# Changes to a nanobody against a Lachnoanaerobaculum phage tail protein

Target, a phage tail protein or possibly one domain of it: MRDRIYIAELGDTWDSISFKIYEDEFRIELLMNANKDLMHIFVFGGGERVKIPELHEDVSSSLPDWRK

Starting nanobody, numbered sequentially along its chain: QVQLVESGGGLVQPGGRLRLSCAASGFETGILMMQWYRQSPGTERELVAAILMMSGATDYGDSVKGRFTISRDNAKTTVYLEMNSLKPEDTATYYCSALTPAGRYWGRGTQVTVSS

Folding the sequences together gives this model.
């Protein structure tokens, strides 16, 4: 499947978008890393185009966000 | 001068309990998520628990679910890991981590040893 774009709603946060898209509010680092130009945002104003990376590497819902 | 300082580690017998703390200071932006990781020699670092700082939602690794509880103070500057029913397999260095708009930060770690 191709990359998706989510249009942010007024009052969205990284975790609310994560929940809407992945049904898992803990994928915020994945989203932020795909949208470096939006990383400064704490609460979205609405209309921002958020790239939605594919979630495909892990059968575990708690995939570590860390690097070695 | 961003800083994450873990405390509360130590030596405890199987079945015992410990409470870890992670004090965050110097962050210019808010913290989006705090996490506890652990690592034993010869293994990869393992996510133990996470808390979203805005909503208070929590999640846990399967091996600790039901025994460990992550929480935060009302000021959102300190997170805790309450560890109950400790097993030898929980022996590890426990690391606090903070995810912010500026990136991810790590503490130095605190040692937890579960042994008779």
């Amino acid at each position: 499947m191709r990359d998706r774009i989510y249009i942010a709603e007024l009052g969205d946060t990284w975790d609310s978008i994560s929940f809407k898209i992945y049904e898992d509010e803990f994928r915020i680092e994945l989203l932020m890393n795909a949208n470096k130009d939006l990383m400064h945002i704490f609460v979205f104003g609405g209309g921002e185009r958020v790239k939605i990376p594919e979630l495909h590497e892990d059968v575990s819902s708690s995939l570590p966000d860390w690097r070695k | 001068q961003v800083q994450l300082v873990e405390s509360g580690g130590g030596l405890v017998q199987p079945g015992g309990r410990l409470r870890l703390s992670c004090a965050a200071s110097g962050f210019e932006t808010g913290i989006l998520m705090m996490q506890w990781y652990r690592q034993s020699p010869g293994t990869e670092r393992e996510l133990v628990a996470a808390i979203l700082m805005m909503s208070g939602a929590t999640d846990y690794g399967d091996s600790v679910k039901g025994r460990f509880t992550i929480s935060r103070d009302n000021a959102k500057t300190t997170v805790y890991l309450e560890m109950n029913s400790l097993k030898p397999e929980d022996t590890a260095t426990y690391y606090c981590s903070a995810l912010t708009p500026a990136g991810r930060y790590w503490g130095r770690g605190t040692q937890v040893t579960v042994s008779s």

The target site comprised Trp14, Asp15, Ile28, Glu29, Met32 and Met39 in helices, and Thr13, Glu25, Phe26, His40, Ile41, Phe42 and Trp66 in loops. All structures and shifts in binding were computed, with nothing measured. Each mutant was built on and compared with the reference, the best design up to that point.

## Mutant 1: T58R, D59E

After T58R and D59E in CDR2, predicted affinity was about the same. Old and new residues at 58 only grazed target Phe26. Glu59 kept the aspartate's contact with that ring, though it lay near the like charge of target Asp24. The starting design remained the reference.

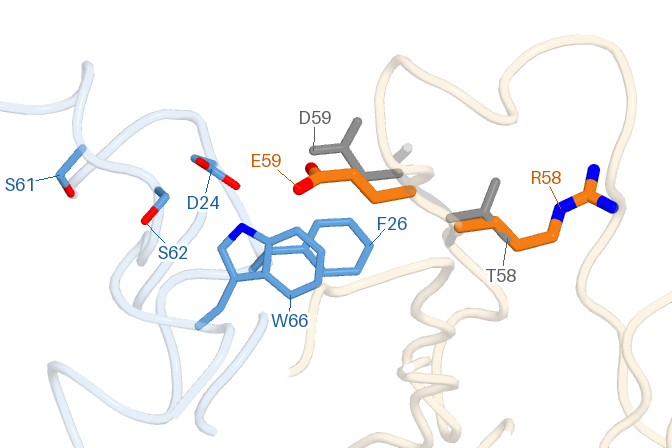
D59E and T58R near target Asp24 and Phe26, with old side chains gray, new ones orange and target residues blue. Dashes in these pictures mark polar contacts in a single prediction; some don't hold up in repeat predictions, and the text doesn't count them.

## Mutant 2: G30K, S55N, A57D

Modeling suggested that, upon G30K in CDR1 and S55N and A57D in CDR2, the binder lost affinity. Gly30 and Ser55 had brushed target Phe42 and Asp15, respectively, while Ala57 lay against target Glu25 and Phe26. The mutant could not be placed reliably and was dropped. Asp57 may have been repelled by Glu25.

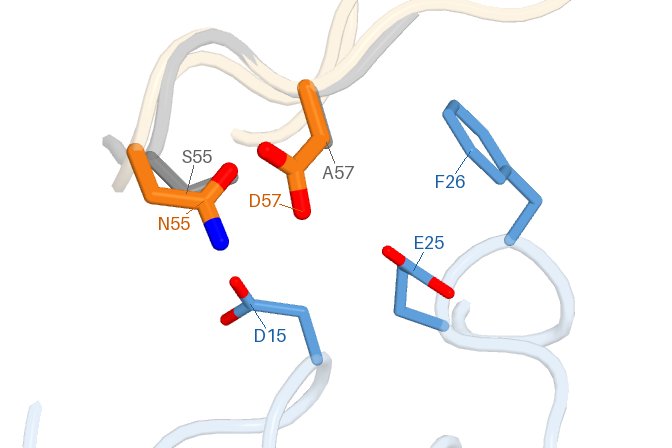
A57D and S55N overlaid on the earlier pose, with target Asp15, Glu25 and Phe26.

## Mutant 3: M54L

The M54L variant was predicted to bind better. In CDR2, Met54 had rested on target Phe42; leucine kept that contact and added target Thr13. Its branched, less flexible side chain probably fitted this spot more snugly. This became the reference.

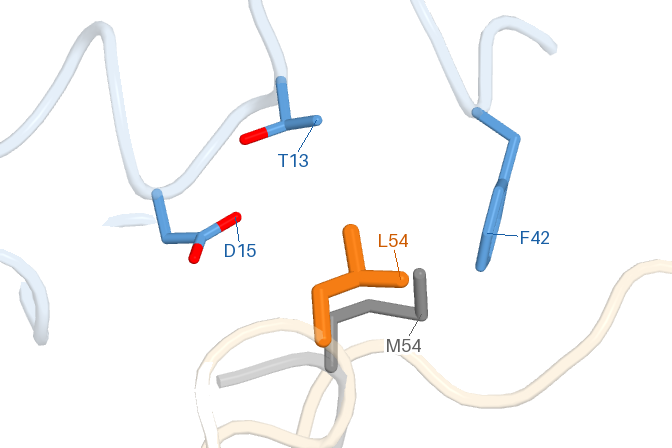
M54L with target Thr13, Asp15 and Phe42.

## Mutant 4: L32K, A57G

Following L32K and A57G, predicted binding was sharply reduced. Binder Leu32 had nestled among target Trp14, Met32 and Phe42, and Ala57 against target Phe26. No trustworthy pose emerged. Burying a charge in that hydrophobic patch was a likely cost, though losing the alanine methyl may also have mattered. Neither change was kept.

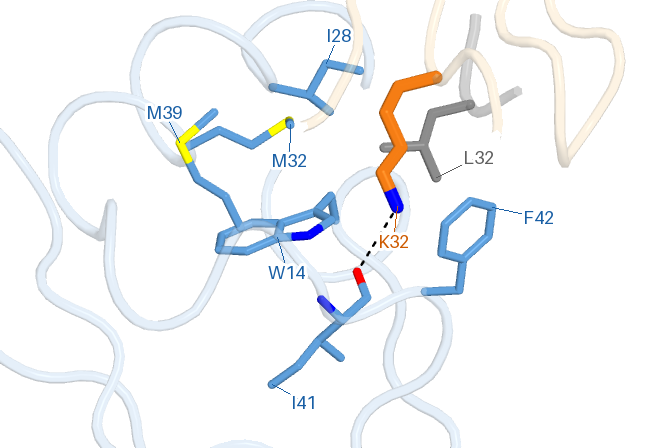
L32K with target Trp14, Met32 and Phe42.

## Mutant 5: L54F, T58Y, L99K

Together, L54F, T58Y and L99K seemed to hurt predicted binding badly. Leu54 had contacted target Thr13 and Phe42, Thr58 had been peripheral, and CDR3 Leu99 had covered target Ile28, Glu29 and Met32. The mutant's placement was uncertain, so crowding by the rings or a charge on that largely nonpolar surface remained only possibilities. The reference stood.

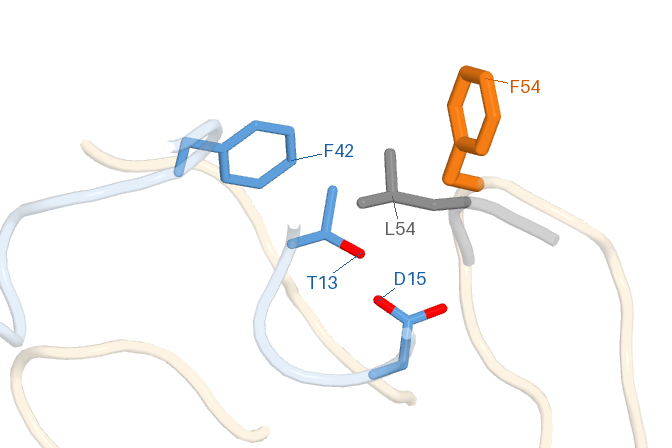
L54F overlaid on the earlier pose, with target Thr13, Asp15 and Phe42.

## Mutant 6: I31D, R104Y

After I31D and R104Y, computed affinity was much lower. CDR1 Ile31 had only skimmed target Phe42, but CDR3 Arg104 had formed a salt bridge with target Glu29, which tyrosine cannot do. That loss was a plausible cause, although no dependable pose was available to confirm it. Both changes were discarded.

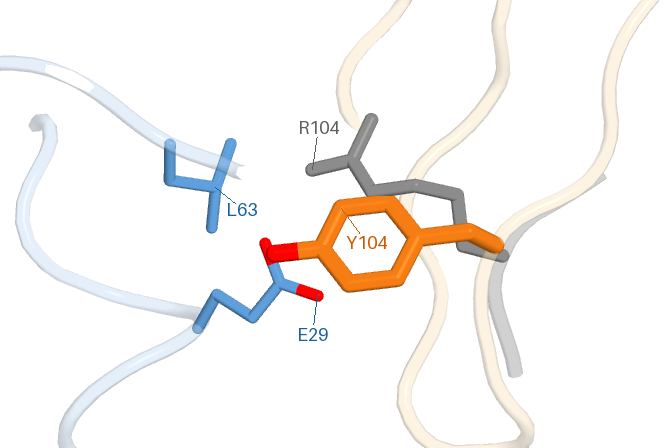
R104Y overlaid on the earlier pose, with target Glu29 and Leu63.

## Mutant 7: L52W

Modeling suggested that L52W cost the binder much of its affinity. CDR2 Leu52 had fitted against target Asp15, Glu25 and Phe26, whereas the tryptophan mutant found no convincing placement. The indole was probably too large for the space. Leucine stayed.

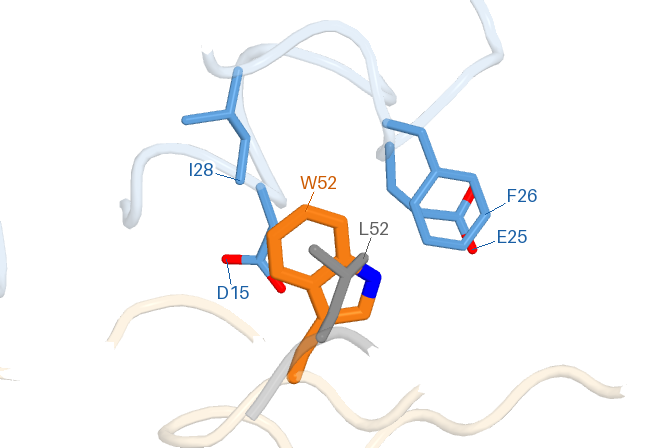
L52W with target Asp15, Glu25, Phe26 and Ile28.

## Mutant 8: A57K, P101L, R104K

The A57K, P101L, R104K variant was predicted to bind better. Lys57 kept alanine's contact with target Phe26 and added a salt bridge to target Glu25. In CDR3, Pro101 had touched target His40 and Phe42, while leucine reached the hydrophobic Met39, Ile41 and Phe42. Lys104 preserved the salt bridge to target Glu29 and also lay against that residue. Credit could not be divided, and all three changes entered the reference.

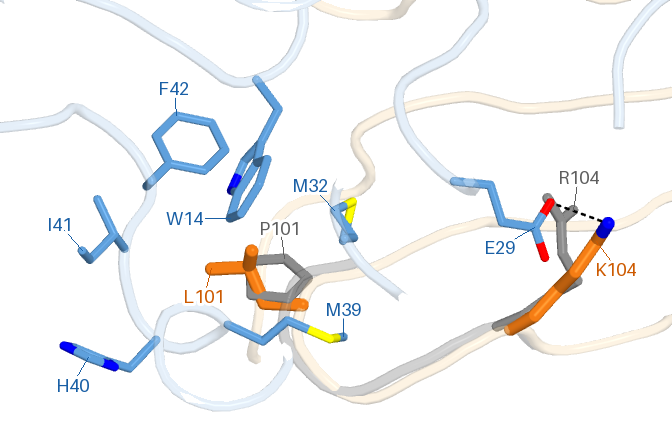
P101L and R104K with target Glu29, Met39, His40, Ile41 and Phe42.

## Mutant 9: K57N, D59Q

Following K57N and D59Q, predicted binding was essentially unaltered. Asn57 replaced the salt bridge to target Glu25 with a hydrogen bond. Gln59 lost the aspartate's contact with target Trp66 and its salt bridge to target Arg67. Both positions still touched target Phe26, suggesting that neither charge was essential. The reference was unchanged.

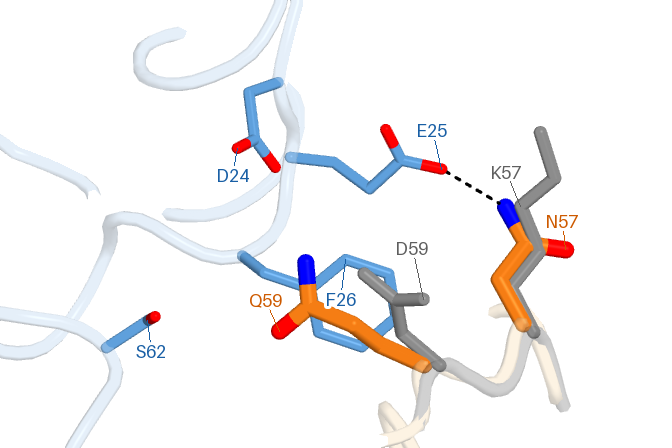
D59Q and K57N with target Asp24, Glu25 and Phe26, the old binder overlaid on the new pose.

## Mutant 10: L99G, L101V

L99G with L101V appeared to hurt modeled binding severely. Glycine gave up Leu99's hold on target Ile28, Glu29 and Met32. Val101 touched target Met32, His40 and Phe42 but missed Met39 and Ile41, and the Asp59 salt bridge disappeared. New CDR1 contacts with target Trp14, Phe26 and Ile28 evidently did not make up for the lost CDR3 packing. Both leucines were retained.

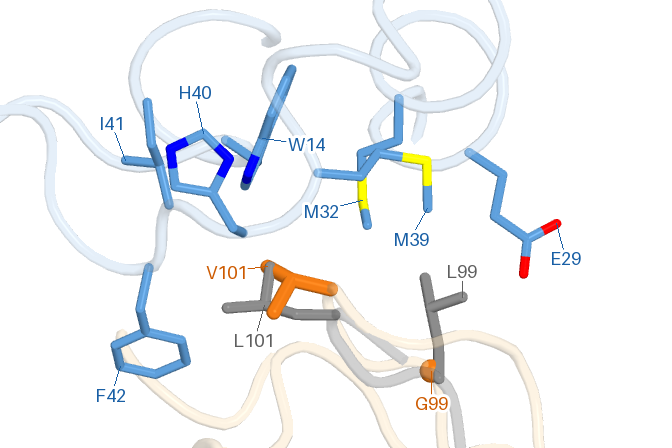
L101V and L99G with target Glu29, Met32, Met39, Ile41 and Phe42.

## Mutant 11: G30P, L32M

After G30P and L32M, predicted affinity was much higher. Gly30 had made no lasting contact, whereas proline sat against target Phe42. Binder Met32 kept leucine's contact with Phe42 but lost the one with target Met32, and Leu101 gained target His40. Proline may also have stiffened CDR1, though its contribution was not isolated. The pair joined the reference.

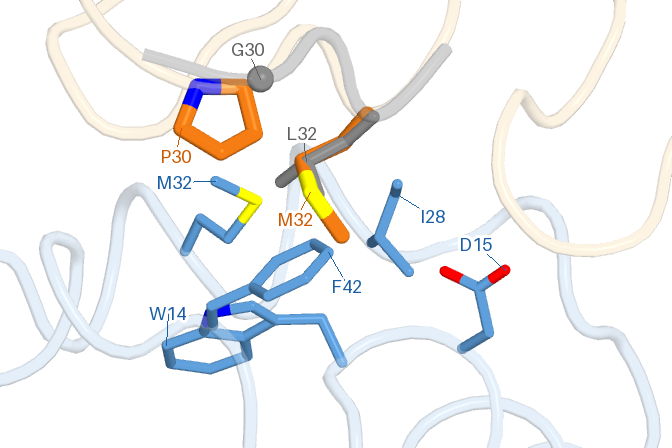
L32M and G30P with target Trp14, Met32 and Phe42.

## Mutant 12: I51F, L54F, L101F

Modeling suggested that, upon I51F, L54F and L101F, the binder lost a great deal of affinity. CDR2 Ile51 had grazed target Phe26 and Leu54 had met target Thr13 and Phe42, but neither replacement held a contact. Phe101 kept target Met39 while trading His40, Ile41 and Phe42 for Trp14 and Met32. The rings seemed to disrupt the fit around Phe42, and none was kept.

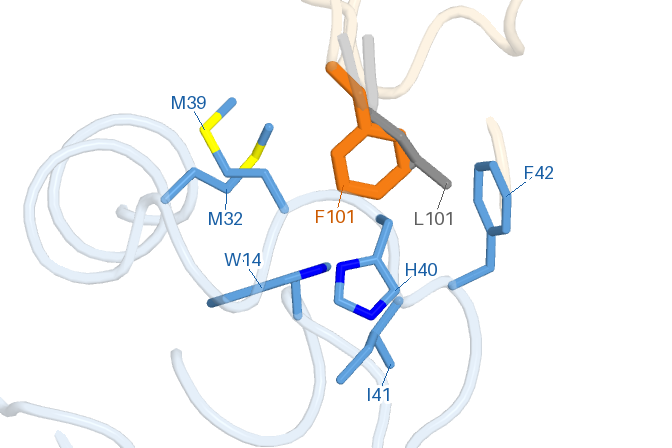
L101F with target Trp14, Met32, Met39 and Phe42.

## Mutant 13: L101M

The L101M variant was predicted to bind worse. Methionine touched the same target residues as leucine, Met39, His40, Ile41 and Phe42, so the contacts did not explain the loss. Its greater flexibility may have been a cost. Leu101 remained.

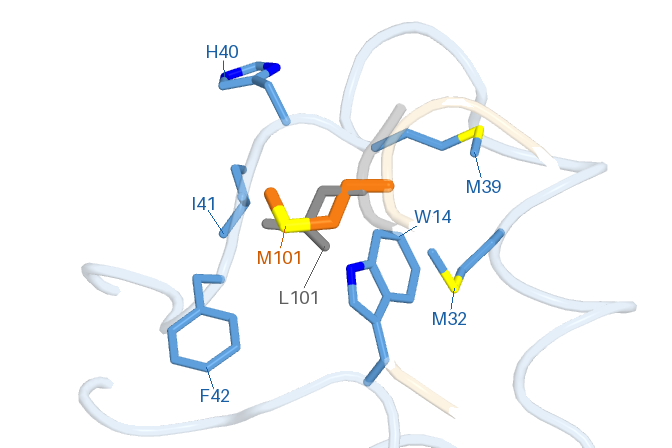
L101M with target Met39, His40, Ile41 and Phe42.

## Mutant 14: L52R

Following L52R, computed binding was greatly reduced. Arginine kept leucine's contacts with target Glu25 and Phe26, formed salt bridges with Asp15 and Glu25, and hydrogen-bonded to the Glu25 backbone. These apparent gains did not account for the result. As with tryptophan, size may have been the problem, here compounded by stripping water from charged groups. The change was dropped.

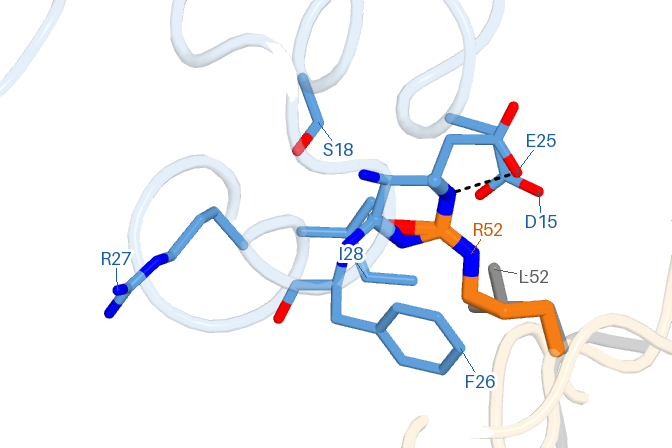
L52R with target Asp15, Glu25 and Phe26.

## Mutant 15: D59S

D59S seemed not to matter for predicted binding. Serine touched target Phe26 as aspartate had, and framework Leu47 picked up target Pro64. Like glutamate and glutamine before it, serine suggested a position tolerant of varied polar side chains. The reference kept Asp59.

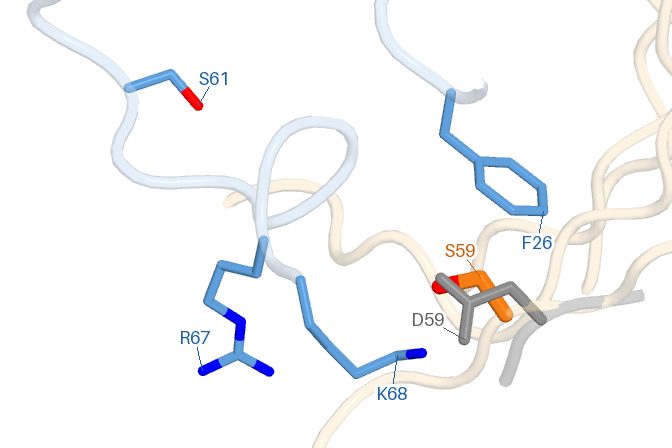
D59S with target Phe26, Ser61 and Arg67.

## Mutant 16: L52F, G103R

After L52F and G103R, predicted affinity was far lower. Leu52 had lain against target Glu25 and Phe26, and CDR3 Gly103 had just reached target Met39. The mutant's pose was unreliable. Crowding at 52 would agree with the earlier changes there, but Arg103 could also have contributed. The reference stood.

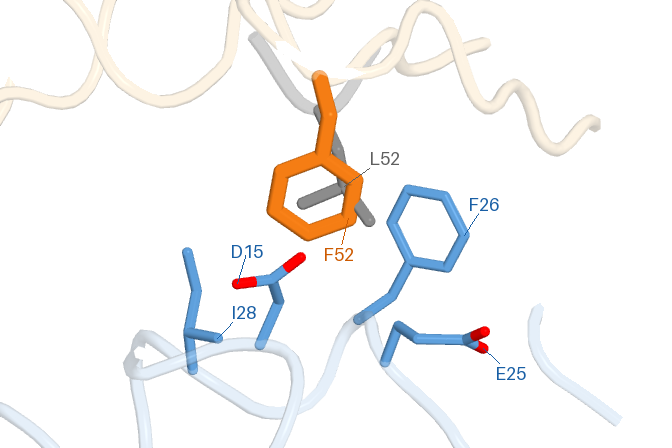
L52F with target Asp15, Glu25, Phe26 and Ile28.

## Mutant 17: L54Y, L99I

Modeling suggested that the binder lost affinity upon L54Y and L99I. Tyr54 kept target Phe42 but lost Thr13, and Ile99 kept target Glu29 but lost Ile28 and Met32. Isoleucine branches closer to the backbone than leucine, which may have limited its reach. Neither change was carried forward.

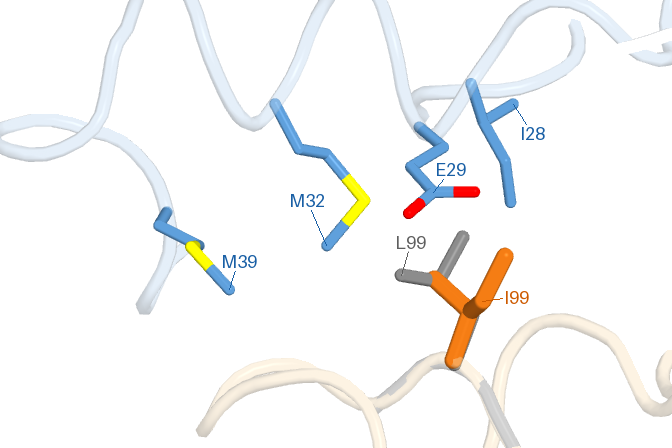
L99I with target Ile28, Glu29 and Met32.

## Mutant 18: P30S, M32L, M33L

The P30S, M32L, M33L variant was predicted to bind worse. In CDR1, Ser30 still touched target Phe42, Leu32 regained target Met32, and Leu33 added target Phe26 to methionine's contact with Ile28. Leu101, however, lost target His40. The added contacts did not pay off, perhaps because the loop had lost proline's rigidity. The reference was retained.

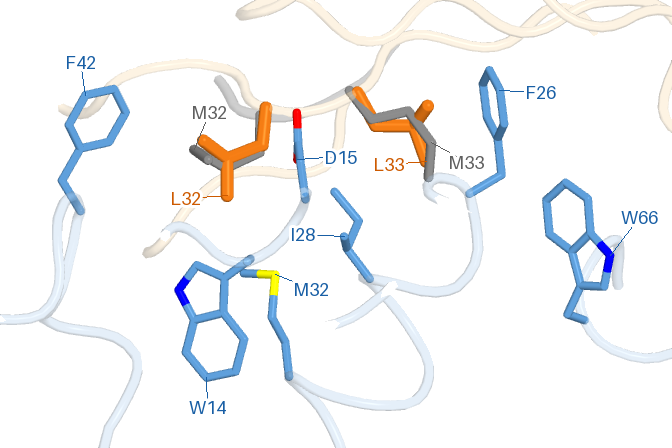
M32L and M33L with target Phe26, Ile28, Met32 and Phe42.

## The best design and what the target wants

Mutant 11 was the best overall, carrying G30P, L32M, M54L, A57K, P101L and R104K. It was predicted to bind far better than the start, with a confidently modeled interface.

Final sequence: QVQLVESGGGLVQPGGRLRLSCAASGFETPIMMMQWYRQSPGTERELVAAILMLSGKTDYGDSVKGRFTISRDNAKTTVYLEMNSLKPEDTATYYCSALTLAGKYWGRGTQVTVSS

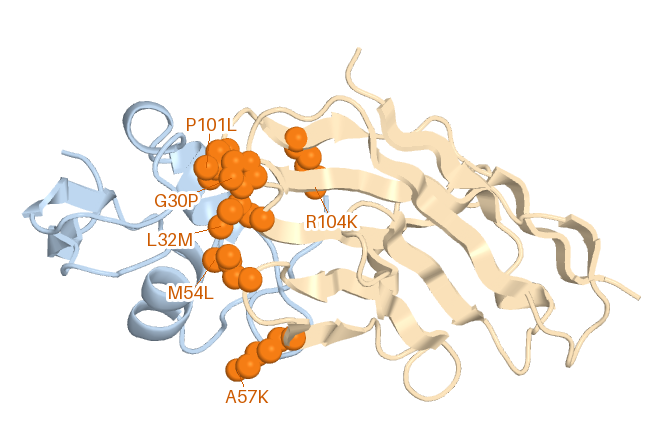
The final complex, with the target pale blue, the binder pale orange and side chains differing from the start as orange spheres.

The predictions favored nonpolar side chains of moderate size around target Phe42: binder Pro30 and Met32, which were gained as a pair, with Leu54 and Leu101. Leucine outperformed methionine at both 54 and 101. Binder Leu99 and Met33 covered target Ile28, with Leu99 extending to Glu29 and Met32, while Ala50 and Leu52 lay against target Phe26.

At the acidic residues, the predictions favored keeping a positive charge at binder position 104 for target Glu29, and accepted lysine or asparagine at 57 for target Glu25. Position 59 tolerated several polar residues.

The clearest thing to avoid was a larger side chain at 52, even one offering salt bridges. Aromatic rings at 54 or 101, lysine at 32 or 99, and loss of Leu99 also accompanied weaker predicted binding, though always alongside other changes.